# Shaping a minibinder for Prevotella isochorismate synthase

An arginine stands out from a strand of the target, isochorismate synthase from Prevotella, with two methionines and a lysine nearby. The binder modelled against this site has 89 residues.

Target sequence: MRSNFAIYRLPGHGLKCCKIECYDDEILFPGSYAEVGKVEGFVVAPFSISSACPLFVLPSEKPSETDVRDLYLQSQSADLQILRTDEQREAYTEDFAKFHDKTKAEDFRKIVLARKSVLTADKAVDEIRIFHRLCIDYPKSFVSLIKTTFAGTWIMATPEILLEGSSKGLHTMALAGTRPCMPDSPETDSCDALQGWDAKNIKEQQLVADYIMSSLKDSSDAMRVSGPYTIRYGNIEHIRSDFYFRKNSDTRLGNIVAALHPTPAVCGLPSQAALDFILKNEHDDRQYYSGFCGPCHGEDDFHFFVTLRCMKLVGQEIELFAGGGILPDSDEDEEWNETMMKMQAMKHCILG

Starting binder: MLSKKYLEKLVETLEDMIEGEVELEDYNKEESDIPGGEKYTYYFTIKDKDGNIEKVTAILNTIDNGKKYDQAQIYRGDLYIVILPKIED

Folding the sequences together gives this model.
Amino acid sequence: MRSNFAIYRLPGHGLKCCKIECYDDEILFPGSYAEVGKVEGFVVAPFSISSACPLFVLPSEKPSETDVRDLYLQSQSADLQILRTDEQREAYTEDFAKFHDKTKAEDFRKIVLARKSVLTADKAVDEIRIFHRLCIDYPKSFVSLIKTTFAGTWIMATPEILLEGSSKGLHTMALAGTRPCMPDSPETDSCDALQGWDAKNIKEQQLVADYIMSSLKDSSDAMRVSGPYTIRYGNIEHIRSDFYFRKNSDTRLGNIVAALHPTPAVCGLPSQAALDFILKNEHDDRQYYSGFCGPCHGEDDFHFFVTLRCMKLVGQEIELFAGGGILPDSDEDEEWNETMMKMQAMKHCILG
Amino acid sequence: MLSKKYLEKLVETLEDMIEGEVELEDYNKEESDIPGGEKYTYYFTIKDKDGNIEKVTAILNTIDNGKKYDQAQIYRGDLYIVILPKIED
Repeated sequence: MRSNFAIYRLPGHGLKCCKIECYDDEILFPGSYAEVGKVEGFVVAPFSISSACPLFVLPSEKPSETDVRDLYLQSQSADLQILRTDEQREAYTEDFAKFHDKTKAEDFRKIVLARKSVLTADKAVDEIRIFHRLCIDYPKSFVSLIKTTFAGTWIMATPEILLEGSSKGLHTMALAGTRPCMPDSPETDSCDALQGWDAKNIKEQQLVADYIMSSLKDSSDAMRVSGPYTIRYGNIEHIRSDFYFRKNSDTRLGNIVAALHPTPAVCGLPSQAALDFILKNEHDDRQYYSGFCGPCHGEDDFHFFVTLRCMKLVGQEIELFAGGGILPDSDEDEEWNETMMKMQAMKHCILG
Repeated sequence: MLSKKYLEKLVETLEDMIEGEVELEDYNKEESDIPGGEKYTYYFTIKDKDGNIEKVTAILNTIDNGKKYDQAQIYRGDLYIVILPKIED
């Protein structure tokens, strides 16, 4: 019996999804991010590789698409009731003070503070129903449900590409800055001059864009950059730039992945110092939150997405994750409210 | 003025990116915002595969007292960036 699977819907594919399954003894465990891309299948990477949270691959040939509704044979759950919610606000206040002090001391140009909210339900969540709901509500996101015997169950609807490849070359994005989506008429995926954005959000996104350019200089001789522009994901808007390039012939895909991850959109600058500080000082282990995942069936057919807007399910516990960039001028209440706004999508899907 | 090797690499890379012919028309040199650096502005004519002609500029700074190139930036709707090799002895 295959007890490990990934189900995923690529952005813009509506209700068409793919499923990859395997037995426990088929799962592969590359030793580093630099090994990503050597095996075809579905890649799942943690924020930081450890024995508790390994980088792994569900090996597979490229699956055919199927309709999400075909996964729903006879599933019908009664409504959940949330018995307890622990937002852990006091832990956040302590972490914020530590992170903020370091940015004010100029140890970091930016550092992302993440937090966890823990919900206890009266019964187990219907995972397929949540996956389906996310596909409907977030048509421009990567939606995935990942279940393994050792890493638990993870569900996400993420807007952020880490790296993808096609016959046209490689693509990554700088996605940062956050504001609520106003109820005005929608327009195209881009708009002029980052209209209405404040300086903090513009700076936050520019730092990510600069990091991408710097990280790719040894892997590519040239790139084309589109943006920055405003883009909408559900009830939230972000600033986005897109980077299109070809890798040098002697560069391996895994080397590019290792150079990009973790980006300042989830980590900070300087990158290694921020990573070390996060691992030592955040109240909660991120596990696979802020990692990446996705299908890889060759260098011209792969899609890796940053694991954001996600939840982990363990029995009747539901762990929601969110984070935001901390700068010297950040305000604790504003940053807290940003994490609440980012969690709202997952909370709505659970309850509704 | 940048070396012939450097300019040939810039042109070759740009031609590959745009799928067209690139010709250097002129350049300007001025003091960079980077201490010890120089700013070059290169004026190119681009002829695409359909024969359309366009004038573009590339901006480049030297760093490390002229011993290294940074990157060349060309605005043509999108931003095009060419990563330049180190200057050899």

The binder's fifth strand pairs with the target: Leu79, Ile81 and Ile83 form backbone hydrogen bonds with target Val225, Met223 and Asp221, respectively. Binder Asp78 and Tyr80 lie against that arginine, Arg224. All structures and outcomes here come from computation, and none has been measured.

## 1. Lys4Glu/Gln73Met

Binder Lys4, in the first helix, and Gln73, in the fourth strand, have no lasting contact with the target. What does Lys4Glu/Gln73Met do?

The pair is expected to enhance affinity, and this candidate becomes the working design. Neither new residue engages the target, so the contacts do not explain the gain.

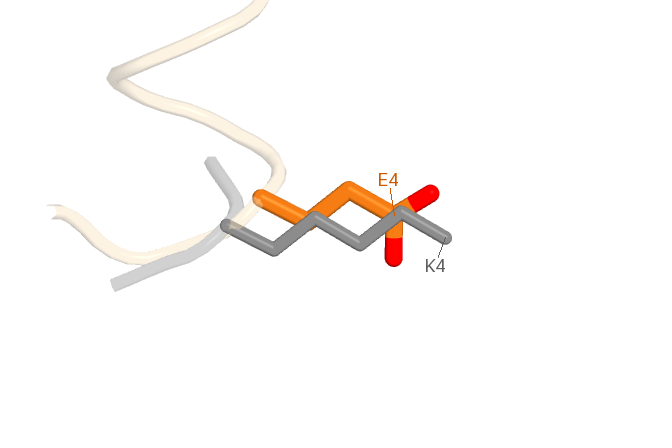
Lys4Glu is shown with the old side chain gray and the new one orange; target residues, blue in other close-ups, are too distant to draw. Dashes in these pictures mark polar contacts in a single prediction; the description keeps to bonds found in a majority of the models.

## 2. Met17Arg/Ile53Glu/Asp70Glu

In the binder, helical Met17 rests on target Ala222 and Met223, fourth-strand Asp70 forms a salt bridge with target Lys217, and third-strand Ile53 has no steady partner. How does Met17Arg/Ile53Glu/Asp70Glu fare?

It is expected to hurt badly and is dropped. No reliable bound arrangement emerges. Putting a charge in place of methionine's nonpolar contact may be costly, as may lengthening the acid, but the effects cannot be separated.

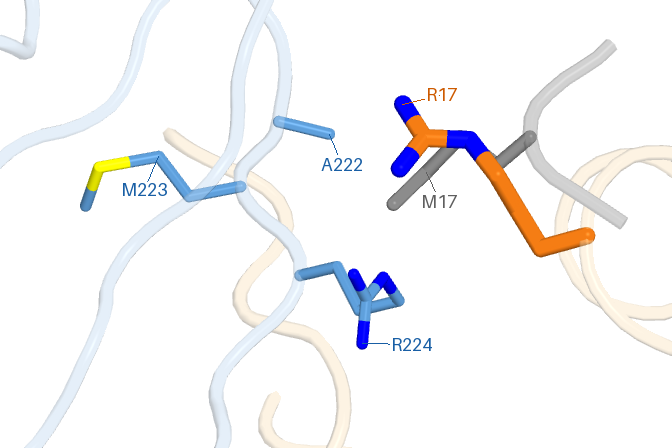
Met17Arg is shown beside target Ala222, Met223 and Arg224.

## 3. Gln71Ala

Gln71, on the binder's fourth strand, only grazes target Lys217. What follows from trimming it with Gln71Ala?

The predicted effect is positive, and the swap joins the working design. Alanine makes no lasting target contact. Perhaps it helps to remove a flexible polar group that contributes little beside the lysine.

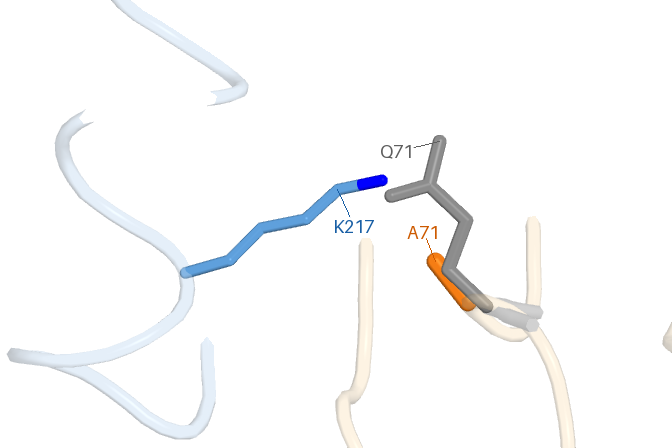
Gln71Ala is shown with target Lys217.

## 4. Asp78Trp/Leu79Phe

Binder Asp78 lies along target Arg224, Val225 and Ser226, forming a salt bridge with the arginine and a hydrogen bond with the serine. Its neighbor Leu79 bonds to the Val225 backbone. What happens with Asp78Trp/Leu79Phe?

These swaps are expected to reduce affinity sharply and are discarded. The binder cannot be placed with confidence. Tryptophan cannot supply the salt bridge, and adjacent aromatic rings may crowd the paired strands.

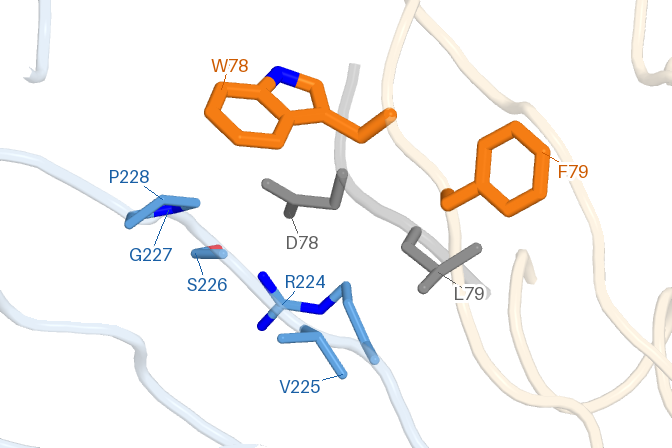
Asp78Trp/Leu79Phe is laid onto the earlier pose beside target Arg224, Val225, Ser226, Gly227 and Pro228.

## 5. Leu79Phe/Ile81Met

Binder Leu79 pairs with target Val225, while Ile81 nestles against target Met213 and Met223. How does Leu79Phe/Ile81Met compare with the working design?

The predicted effect is strongly negative, so neither swap stays. The bound position is uncertain. Both replacements are hydrophobic, which suggests that shape matters: isoleucine branches near the backbone and favors strands, whereas methionine is more flexible. Phenylalanine, shared with the previous candidate, could also be responsible.

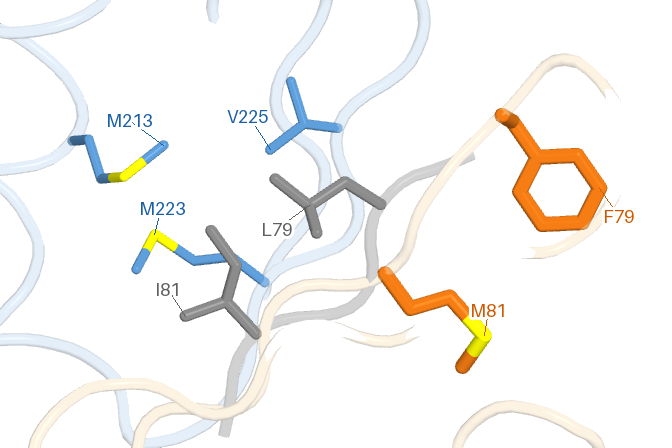
Leu79Phe/Ile81Met is overlaid on the earlier pose with target Met213, Met223 and Val225.

## 6. Thr13Ile/Asp78Met

Thr13, in the binder's first helix, brushes target Ala222, and binder Asp78 holds target Arg224 and Ser226. What comes of making both nonpolar with Thr13Ile/Asp78Met?

This candidate is expected to hurt greatly and is set aside. It yields no dependable model of the complex. Losing the aspartate's charge and hydrogen bond is a plausible cause, though the helix swap may contribute.

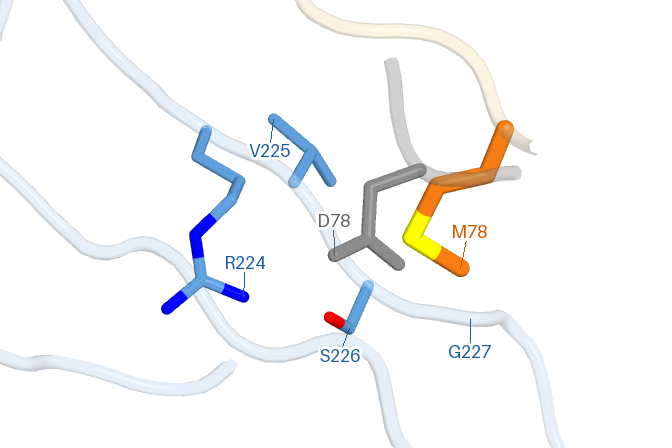
Asp78Met is laid onto the earlier pose near target Arg224, Val225, Ser226 and Gly227.

## 7. Met17Val/Ile83Tyr

Binder Met17 covers target Ala222 and Met223, and binder Ile83 leans on target Lys217 and Asp221. Met17Val/Ile83Tyr shrinks one and enlarges the other. What is the net result?

Predicted affinity is much reduced, and the working design stands. Val17 scarcely reaches Ala222. Tyr83 keeps the isoleucine's contacts, adds packing against Met223 and donates a hydrogen bond to the backbone of target Met213, while binder Leu79 settles against target Val225. These additions may fail to offset the lost methionine packing, or the bulky ring may carry its own cost.

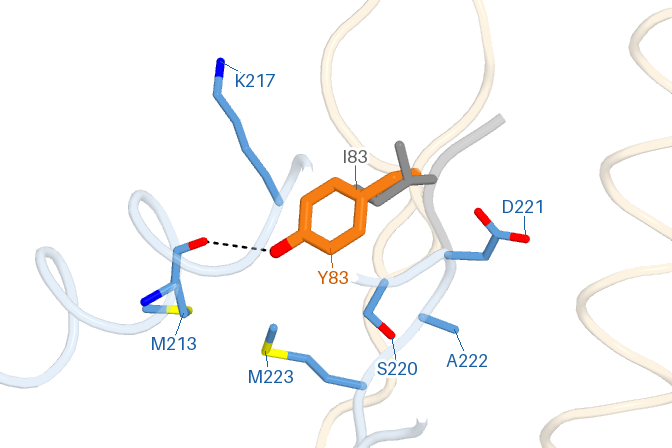
Ile83Tyr is shown among target Met213, Lys217, Ser220, Asp221, Ala222 and Met223.

## 8. Leu79Ala/Ile83Leu

Binder Leu79 and Ile83 bond to target Val225 and Asp221 at opposite ends of the pairing, with Ile83 also touching Lys217. Where does Leu79Ala/Ile83Leu lead?

The predicted effect is large and negative, and the swaps are rejected. The binder shifts, leaving both new residues in only glancing contact. Binder Tyr80 takes over the backbone bond to Val225 and Val82 meets target Met213, while Asp78 loses its salt bridge to target Arg224. The original side chains may help keep the strands in register.

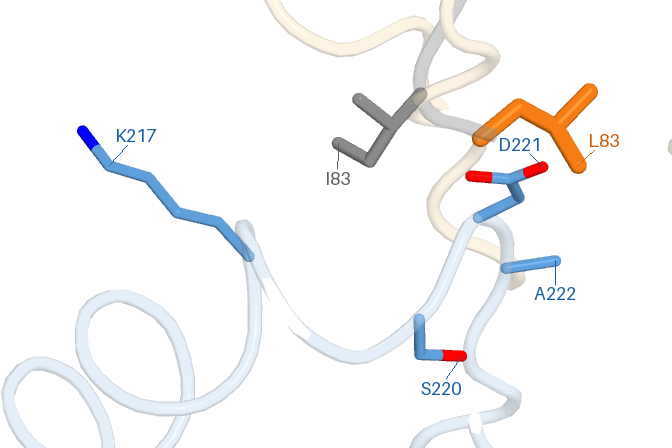
Ile83Leu is shown with target Lys217, Ser220, Asp221 and Ala222.

## 9. Met17Gln/Ile81Thr

Together, binder Met17 and Ile81 cover target Met213, Ala222 and Met223. How does this patch respond to the polar pair Met17Gln/Ile81Thr?

The candidate is expected to reduce affinity severely and goes no further. No trustworthy placement is found. Polar groups probably suit this greasy surface poorly, although neither swap is tested alone.

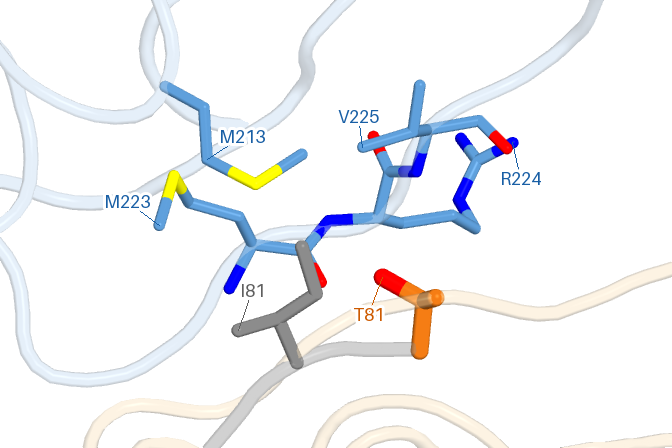
Ile81Thr is overlaid on the earlier pose with target Met213, Met223, Arg224 and Val225.

## 10. Ile53Glu/Ile74Glu/Arg76Asn

Binder Ile53 and Ile74, in the third and fourth strands, and Arg76, in a loop, all lack steady target contacts. What does Ile53Glu/Ile74Glu/Arg76Asn do?

It is expected to help, and all three swaps enter the working design. None engages the target directly. Elsewhere, binder Asp70 regains its salt bridge with target Lys217, while binder Ile81 and Ile83 lose packing against Met223 and Asp221, respectively. A more negative binder may suit the site's basic residues, but the contacts do not settle the cause.

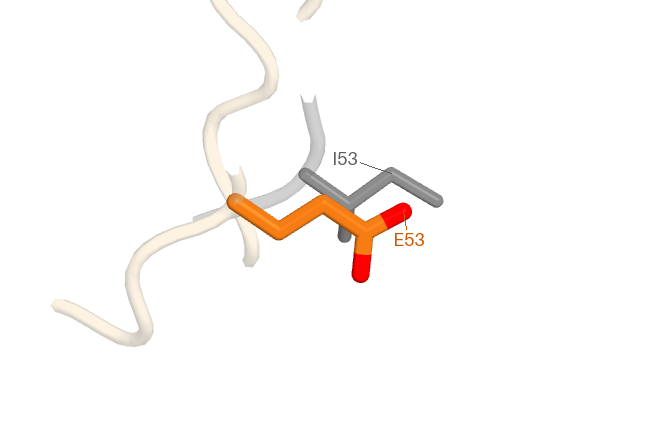
Ile53Glu is shown with no target residue near enough to draw.

## 11. Tyr42Leu

Tyr42, on the binder's second strand, has no regular partner on the target. Does Tyr42Leu matter?

Predicted affinity is essentially unchanged, and the working design keeps tyrosine. Leucine also stays out of the interface, which probably accounts for the neutral result.

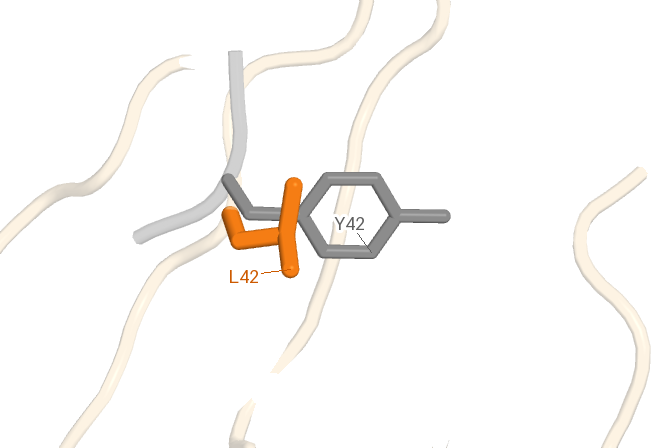
Tyr42Leu is shown without any target residue in drawing range.

## 12. Glu31Pro/Ala71Gln/Leu79Glu

Binder Glu31, in a loop, and Ala71 make no sustained target contact, while Leu79 bonds to the backbone of target Val225. How does Glu31Pro/Ala71Gln/Leu79Glu turn out?

The predicted effect is negative, and the candidate is not kept. Glu79 preserves the backbone bond, Pro31 and Gln71 find no steady partner, and binder Leu84 now touches target Asp221. Undoing Gln71Ala likely costs something; the proline, or a charge beside nonpolar Val225, might too.

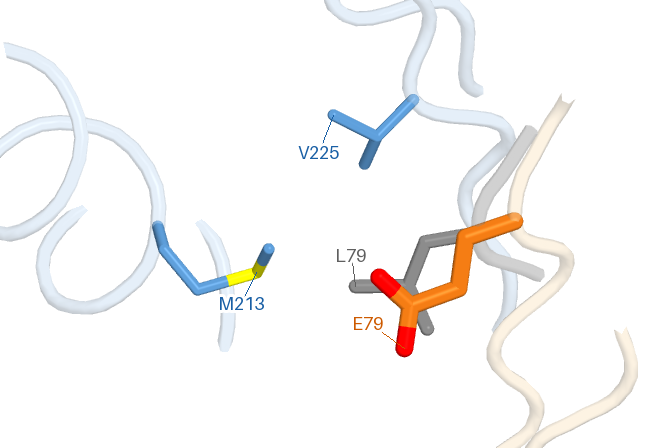
Leu79Glu is shown beside target Met213 and Val225.

## 13. Asp16Asn/Asp78Glu/Leu79Ala

Asp16, in the binder's first helix, forms a salt bridge with target Arg246. Binder Asp78 engages target Arg224 and Ser226, and Leu79 pairs with Val225. What is the effect of Asp16Asn/Asp78Glu/Leu79Ala?

These swaps are expected to hurt substantially and are left out. Glu78 and Ala79 retain their predecessors' contacts, but neutral Asn16 lets go of Arg246, and binder Asp70 parts from target Lys217. The missing salt bridges are a likely reason, though the longer acid or the smaller side chain at 79 could add to the loss.

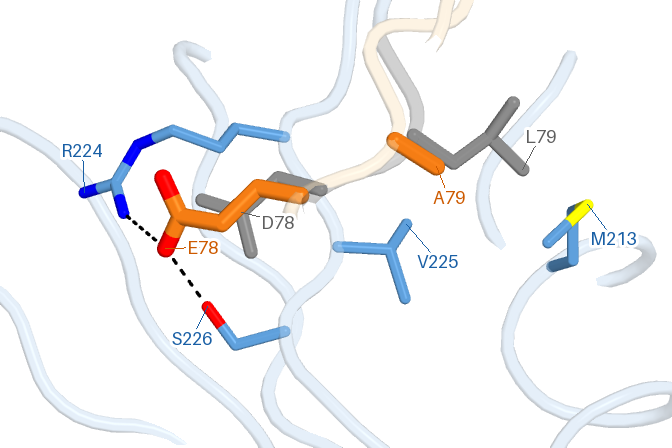
Asp78Glu/Leu79Ala is shown with target Met213, Arg224, Val225 and Ser226.

## What the predictions favor

The best design is candidate 10, which carries Lys4Glu/Ile53Glu/Gln71Ala/Gln73Met/Ile74Glu/Arg76Asn. Together these swaps are expected to enhance affinity greatly over the start, and the interface is modelled with confidence.

Final binder: MLSEKYLEKLVETLEDMIEGEVELEDYNKEESDIPGGEKYTYYFTIKDKDGNEEKVTAILNTIDNGKKYDAAMEYNGDLYIVILPKIED

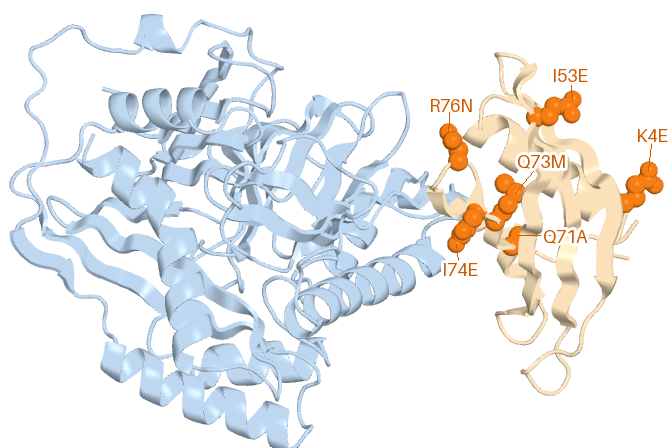
The final complex shows the target in pale blue and the binder in pale orange, with side chains that differ from the start as orange spheres.

The predictions favor a binder strand paired with the target backbone through positions 79, 81 and 83. Leucine at 79, isoleucine at 81 and 83, and the helix's Met17 supply nonpolar side chains, and Tyr80 rests on target Arg224. Around them, binder Asp16, Asp70 and Asp78 pair with target Arg246, Lys217 and Arg224, respectively.

The predicted gains come from outside this core, with a small residue at 71 and combinations that make the binder more negative. The predictions disfavor combinations that remove the interface acids, put polar groups on the methionine patch or reshape the pairing strand's side chains. Since those swaps always come in groups, each position's preference remains an inference.